Engineer: The target is small ribosomal subunit protein uS3: MALEKKFVKEAIRDRDIEEFLAKSFARAGYSHSEIQRTPLSIRITVYAHKPGIIIGRGGKNIDTMIETLKDEFGFENPQLDVQEVRVPDLDPFIISKWIVSAIERGINYKRVAHLALERVMGAGAVGVALRIAGKIGGDMARIEKFSEGYLKYSGEPAETDVKTAYAQANVKLGTIGVQVRILTEPPKELELLKKIEKIKDEKVEKEIEEEVKEESEEKKEVEEVGNNKEKTDKGND

The starting nanobody is: QLQLVESGGGLVQAGGSMRLSCAASRNILWLELGWHRQAPGKQRELVAKIELEITYYADSVKGRFTISRDNTKNTVYLQMNSLKVEDTAVYYCAAKSWSRSGYYWGQGTQVTVSS

Analyst: All structures and outcomes here are computed predictions, untested by experiment.

Engineer: Numbering each chain sequentially, do L33M and S99R tighten or loosen binding?

Analyst: They tighten it, by the look of the prediction, so this variant becomes the parent. In CDR3, Arg99 hydrogen-bonds with target Glu72, as serine does, and adds a bond to the backbone of target Asp71. Binder Trp98 gains contact with target Asp16, while binder Glu32 loses its salt bridge to target Lys23. Neither residue at CDR1 position 33 steadily touches the target, but the credit can't be divided.

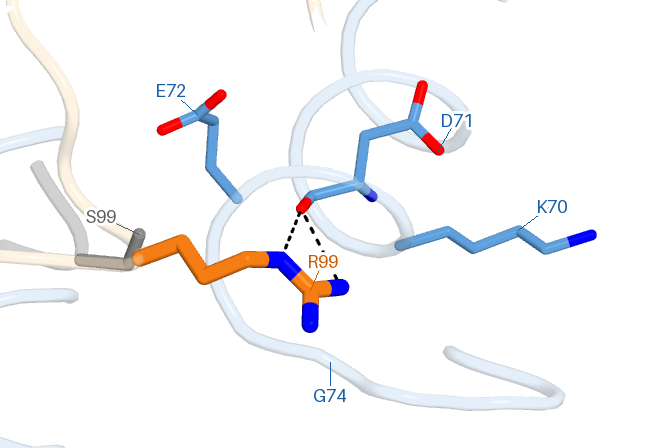
S99R near target Asp71 and Glu72, with the old side chain gray, the new one orange and target residues blue. Here and below, any dashes link polar atoms that lie close in one sampled model; only those that persist from model to model count as bonds in the text.

Engineer: Does E53D with R99S improve binding?

Analyst: No, it's predicted to be roughly neutral, and the parent stays. In CDR2, Asp53 forms a salt bridge with target Arg27, which glutamate only grazes. Binder Ser99 rests against target Glu72 without arginine's hydrogen bonds. A gain and a loss may be cancelling.

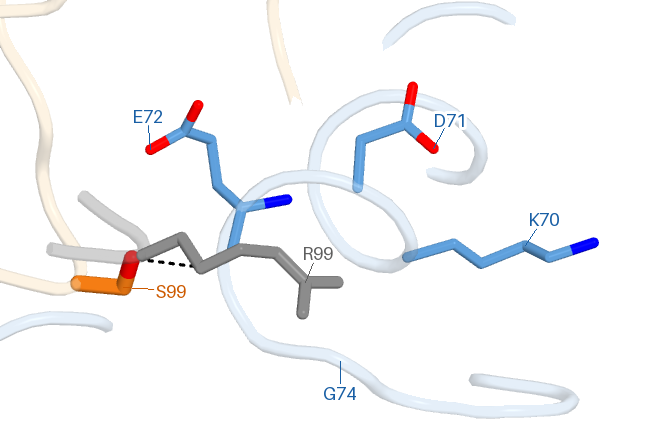
R99S beside target Asp71 and Glu72.

Engineer: Does the W30D variant lose affinity?

Analyst: Yes, predicted affinity falls sharply. In CDR1, Trp30 lies against target Phe20, Ser24, Phe25, Asn61, Thr64 and Met65. With aspartate, the binder can't be placed reliably. A small, charged side chain probably suits this largely nonpolar patch poorly.

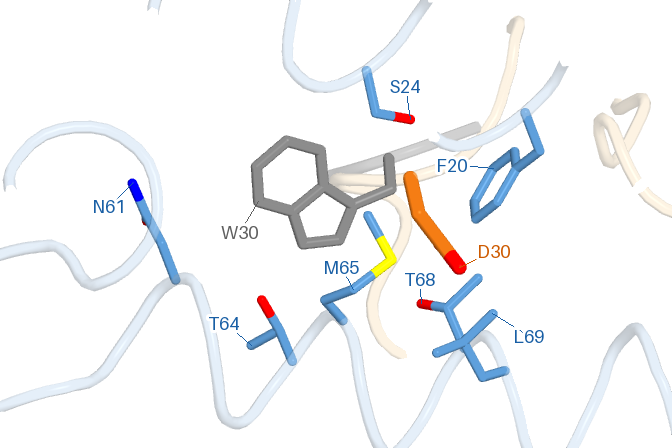
W30D overlaid on the parent's pose, near target Phe20, Asn61, Thr64 and Met65.

Engineer: Should I expect L31D with E53D to boost binding?

Analyst: No, expect a steep decline, with no dependable pose. The parent's Leu31 only brushes target Thr68 and Glu72, and its Glu53 grazes target Arg27. Since E53D also appears in a neutral variant, I suspect binder Asp31, which would put negative charge near target Glu72.

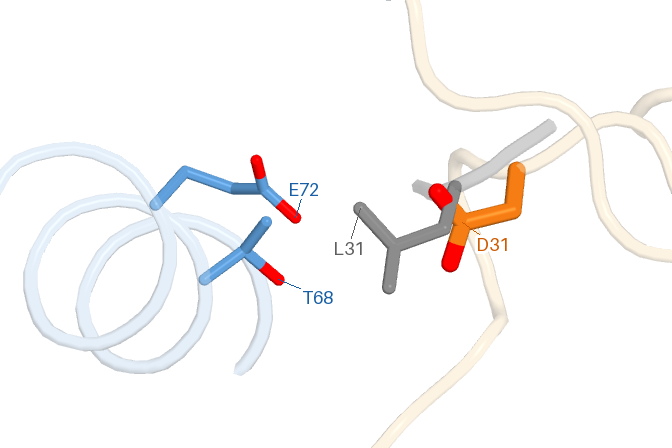
L31D beside target Thr68 and Glu72.

Engineer: Any binding penalty from W30M with W98R?

Analyst: Yes, a heavy predicted penalty. Binder Trp30 covers the nonpolar patch, while Trp98 lies against target Asp16, Glu19, Phe20, Glu72 and Phe73. Without both rings, no convincing arrangement emerges, even though arginine might complement those acids. Lost aromatic packing is a plausible cause, but neither replacement is isolated.

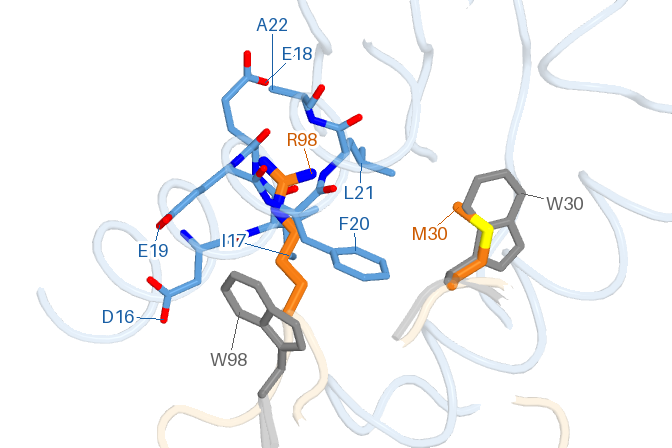
W30M and W98R overlaid on the parent's pose, with target Asp16, Glu19 and Phe20.

Engineer: With R99G, is binding tightened or loosened?

Analyst: Greatly loosened, the prediction suggests. The parent's Arg99 hydrogen-bonds to target Asp71 and Glu72, whereas the variant has no trustworthy pose. Serine is tolerated here, so lost charge seems an incomplete explanation. Glycine may make the loop too flexible to hold its backbone against the target.

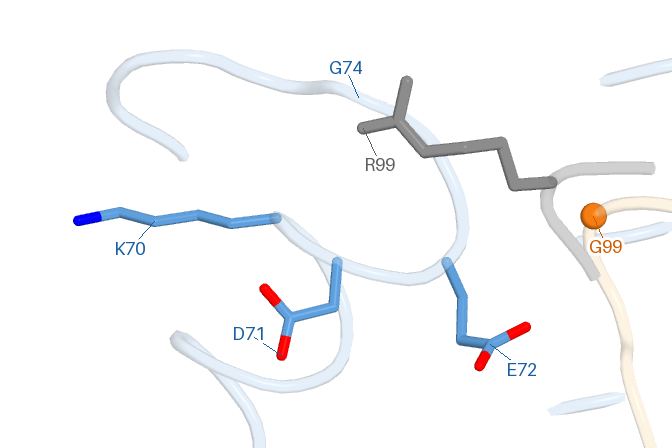
R99G near target Lys70, Asp71, Glu72 and Gly74.

Engineer: Does L52G with E53D improve binding?

Analyst: Yes, predicted binding improves, and both replacements enter the parent. Binder position 52 gives up its contact with target Ser24, while Asp53 turns a glancing touch on target Arg27 into a salt bridge. That charge pairing may help, and glycine may relax the CDR2 turn, but their shares are unknown.

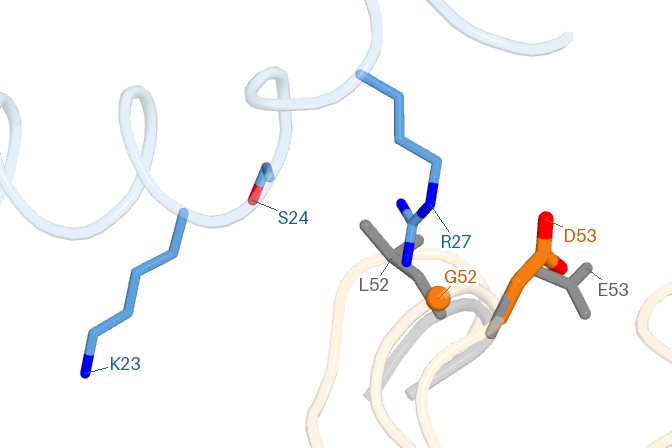
L52G and E53D beside target Lys23, Ser24 and Arg27.

Engineer: Does the variant with G52N and Y104F lose affinity?

Analyst: Yes, modelled affinity drops. Unlike glycine, binder Asn52 hydrogen-bonds to the backbone of target Lys23 and Ser24. But in CDR3, Phe104 lacks tyrosine's hydroxyl, losing the hydrogen bond to target Glu72 and most of the packing. Binder Trp98 and Arg99 also lose contacts with that glutamate, which may outweigh the new bonds.

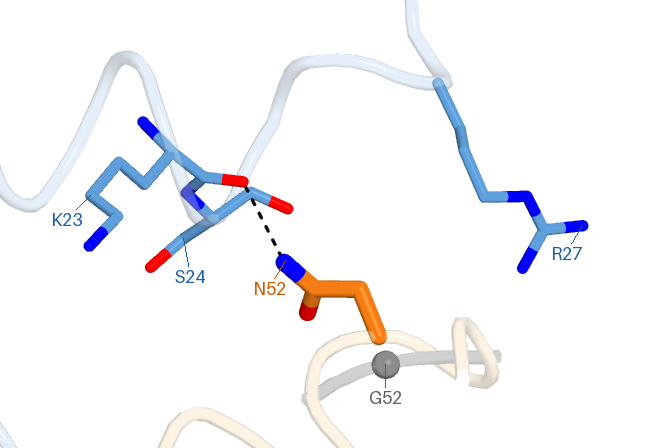
G52N beside target Lys23, Ser24 and Arg27.

Engineer: Should I expect Y104R to boost binding?

Analyst: No, expect a decline. Binder Arg104 trades tyrosine's hydrogen bond and packing for a salt bridge with target Glu72. CDR1 gains some contacts, but binder Arg99 loses part of its hold on that glutamate, and binder Asp53 loses its bridge to target Arg27. Matching the charge apparently doesn't replace tyrosine's fit.

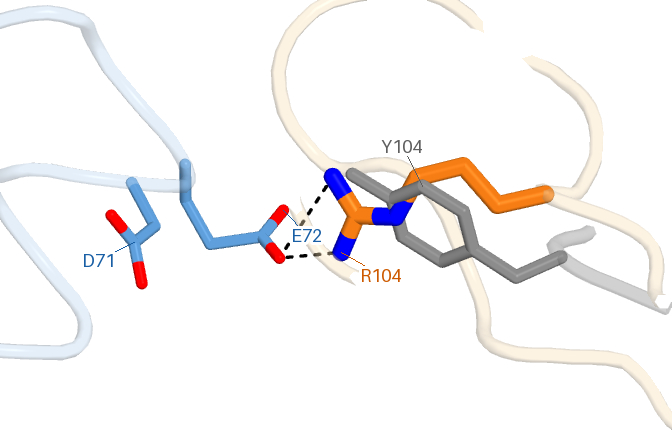
Y104R beside target Asp71 and Glu72.

Engineer: Any binding penalty from N27D with S97R?

Analyst: Yes, a large computed penalty, and the binder's placement becomes uncertain. The parent's Asn27 rests on target Thr64, and its Ser97 skims target Glu72. Aspartate might be repelled by nearby target Glu67, or arginine might crowd CDR3. The contacts don't settle it.

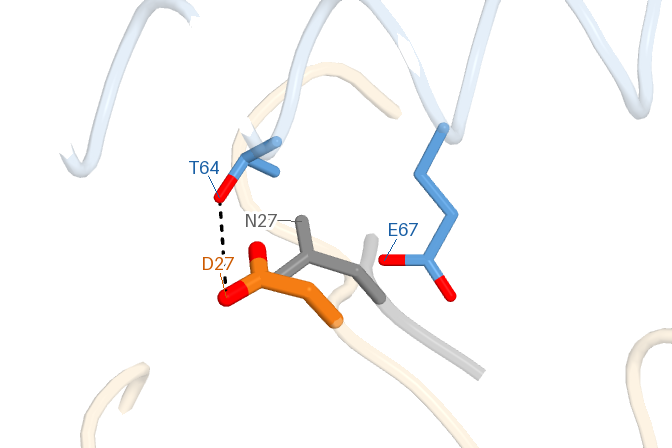
N27D near target Thr64 and Glu67.

Engineer: With W30F, is binding tightened or loosened?

Analyst: Tightened, going by the prediction, and Phe30 joins the parent. It touches the same target residues as tryptophan, although the hydrogen bonds to target Thr64 and the Asn61 backbone disappear. Binder Leu29 also settles against target Thr64. I infer that aromatic fit matters more here than those bonds.

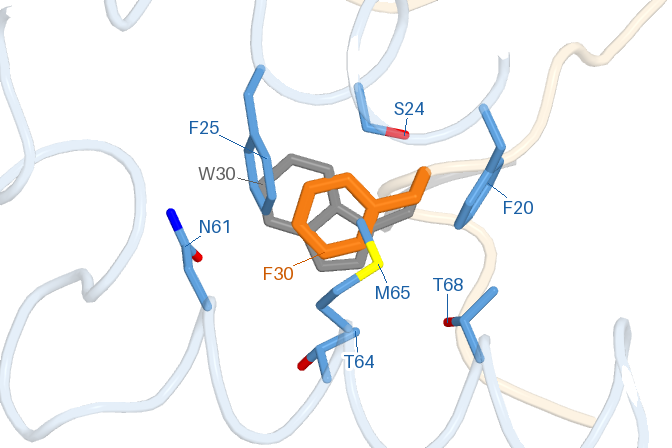
W30F among target Phe20, Phe25, Asn61, Thr64 and Met65.

Engineer: Does S97R with Y104N improve binding?

Analyst: No, it makes predicted binding far worse. Binder Arg97 forms a salt bridge with target Glu72, which serine hardly reaches, but Asn104 keeps none of tyrosine's contacts. Despite gains at target Lys23 and Thr64, binder Arg26 loses its bridge to target Glu72, and binder Phe30 loses target Phe20. The new charge pair seems poor compensation.

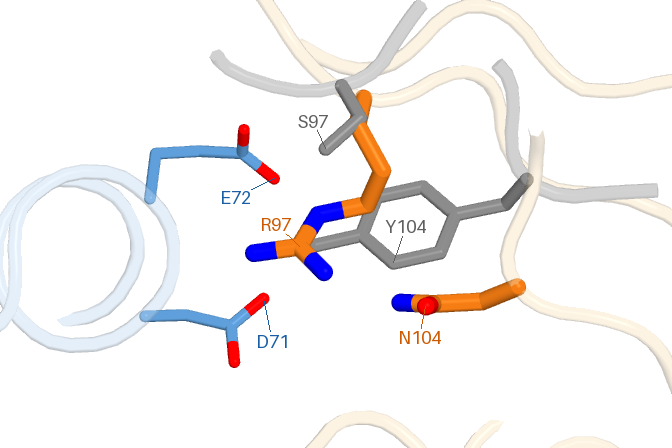
S97R and Y104N beside target Asp71 and Glu72.

Engineer: Does the variant with F30W and Y104G lose affinity?

Analyst: Yes, a large loss is predicted. Binder Trp30 covers the same patch and recovers its hydrogen bonds, while Gly104 loses tyrosine's hold on target Glu72. Restoring tryptophan undoes an earlier gain, and removing tyrosine probably adds to the cost.

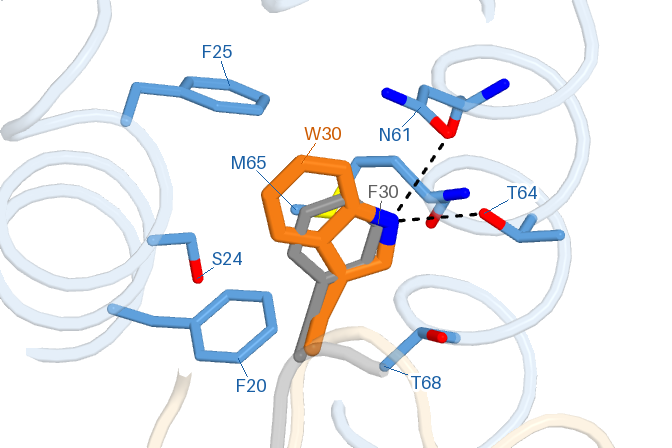
F30W among target Phe20, Phe25, Asn61, Thr64 and Met65.

Engineer: Should I expect N27T with R99W to boost binding?

Analyst: No, expect a severe decline. The parent's Asn27 touches target Thr64, and its Arg99 bonds with target Asp71 and Glu72. The variant has no reliable pose to compare. A bulky ring could disrupt those CDR3 bonds, though threonine may contribute too.

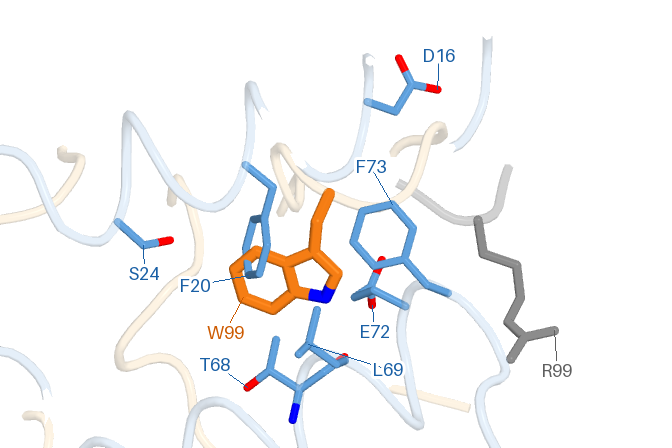
R99W overlaid on the parent's pose, with target Phe20, Thr68, Glu72 and Phe73.

Engineer: Any binding penalty from L31I?

Analyst: None is predicted, and no bonus either, so the parent keeps Leu31. Leucine rests against target Glu72, while isoleucine only brushes it and target Thr68. That packing seems dispensable when a similar nonpolar side chain takes over.

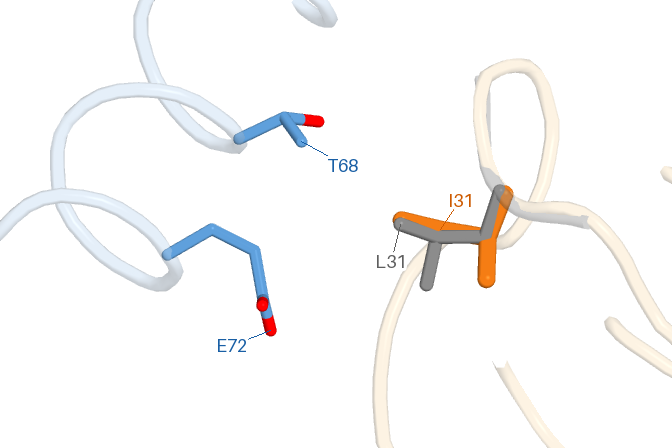
L31I beside target Thr68 and Glu72.

Engineer: With W98F, is binding tightened or loosened?

Analyst: Much loosened, according to the prediction. Binder Phe98 keeps its contacts with target Phe20, Glu72 and Phe73, including the backbone hydrogen bond, but no longer reaches target Asp16 or Glu19. This site probably needs tryptophan's broader ring system.

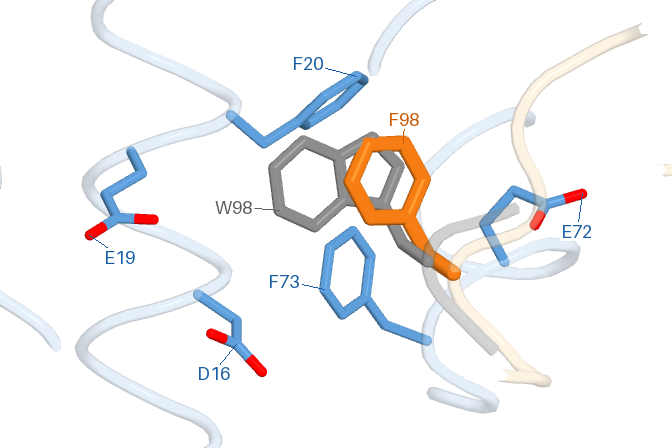
W98F among target Asp16, Glu19, Phe20, Glu72 and Phe73.

Engineer: Which design comes out best overall?

Analyst: The one carrying W30F, L33M, L52G, E53D and S99R. Its predicted binding is far better than the starting nanobody's, with moderate confidence in the interface.

Its sequence is: QLQLVESGGGLVQAGGSMRLSCAASRNILFLEMGWHRQAPGKQRELVAKIEGDITYYADSVKGRFTISRDNTKNTVYLQMNSLKVEDTAVYYCAAKSWRRSGYYWGQGTQVTVSS

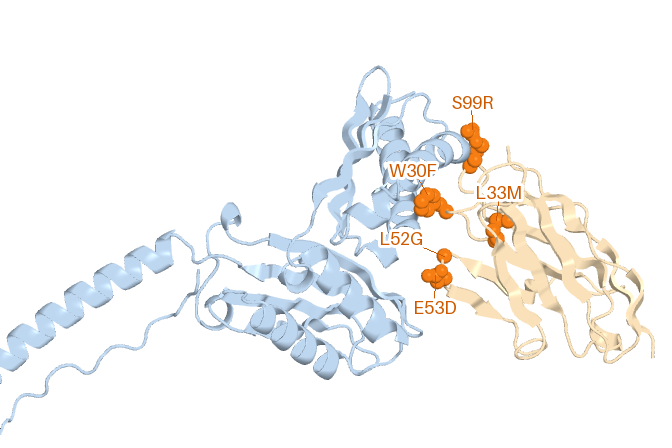
The final complex, with the target pale blue, the binder pale orange and side chains that differ from the start as orange spheres.

Engineer: What does this target want from a binder?

Analyst: The predictions favor two aromatic binder residues against the target's helices: phenylalanine at 30, on the patch around target Phe20, Phe25 and Met65, and tryptophan at 98, reaching from target Phe73 to Asp16 and Glu19.

They also favor surrounding target Asp71 and Glu72 with salt bridges from binder Arg26, hydrogen bonds from Arg99, and the ring and hydroxyl of Tyr104. In CDR2, they favor Gly52 together with Asp53, which pairs with target Arg27.

They argue against aspartate at binder position 30, phenylalanine at 98, glycine at 99 and replacing Tyr104. Aspartate at 31, arginine at 97, tryptophan at 99 and replacements of Asn27 are suspect, though seen only in pairs. An extra salt bridge to target Glu72 isn't expected to help when it costs the contacts already there.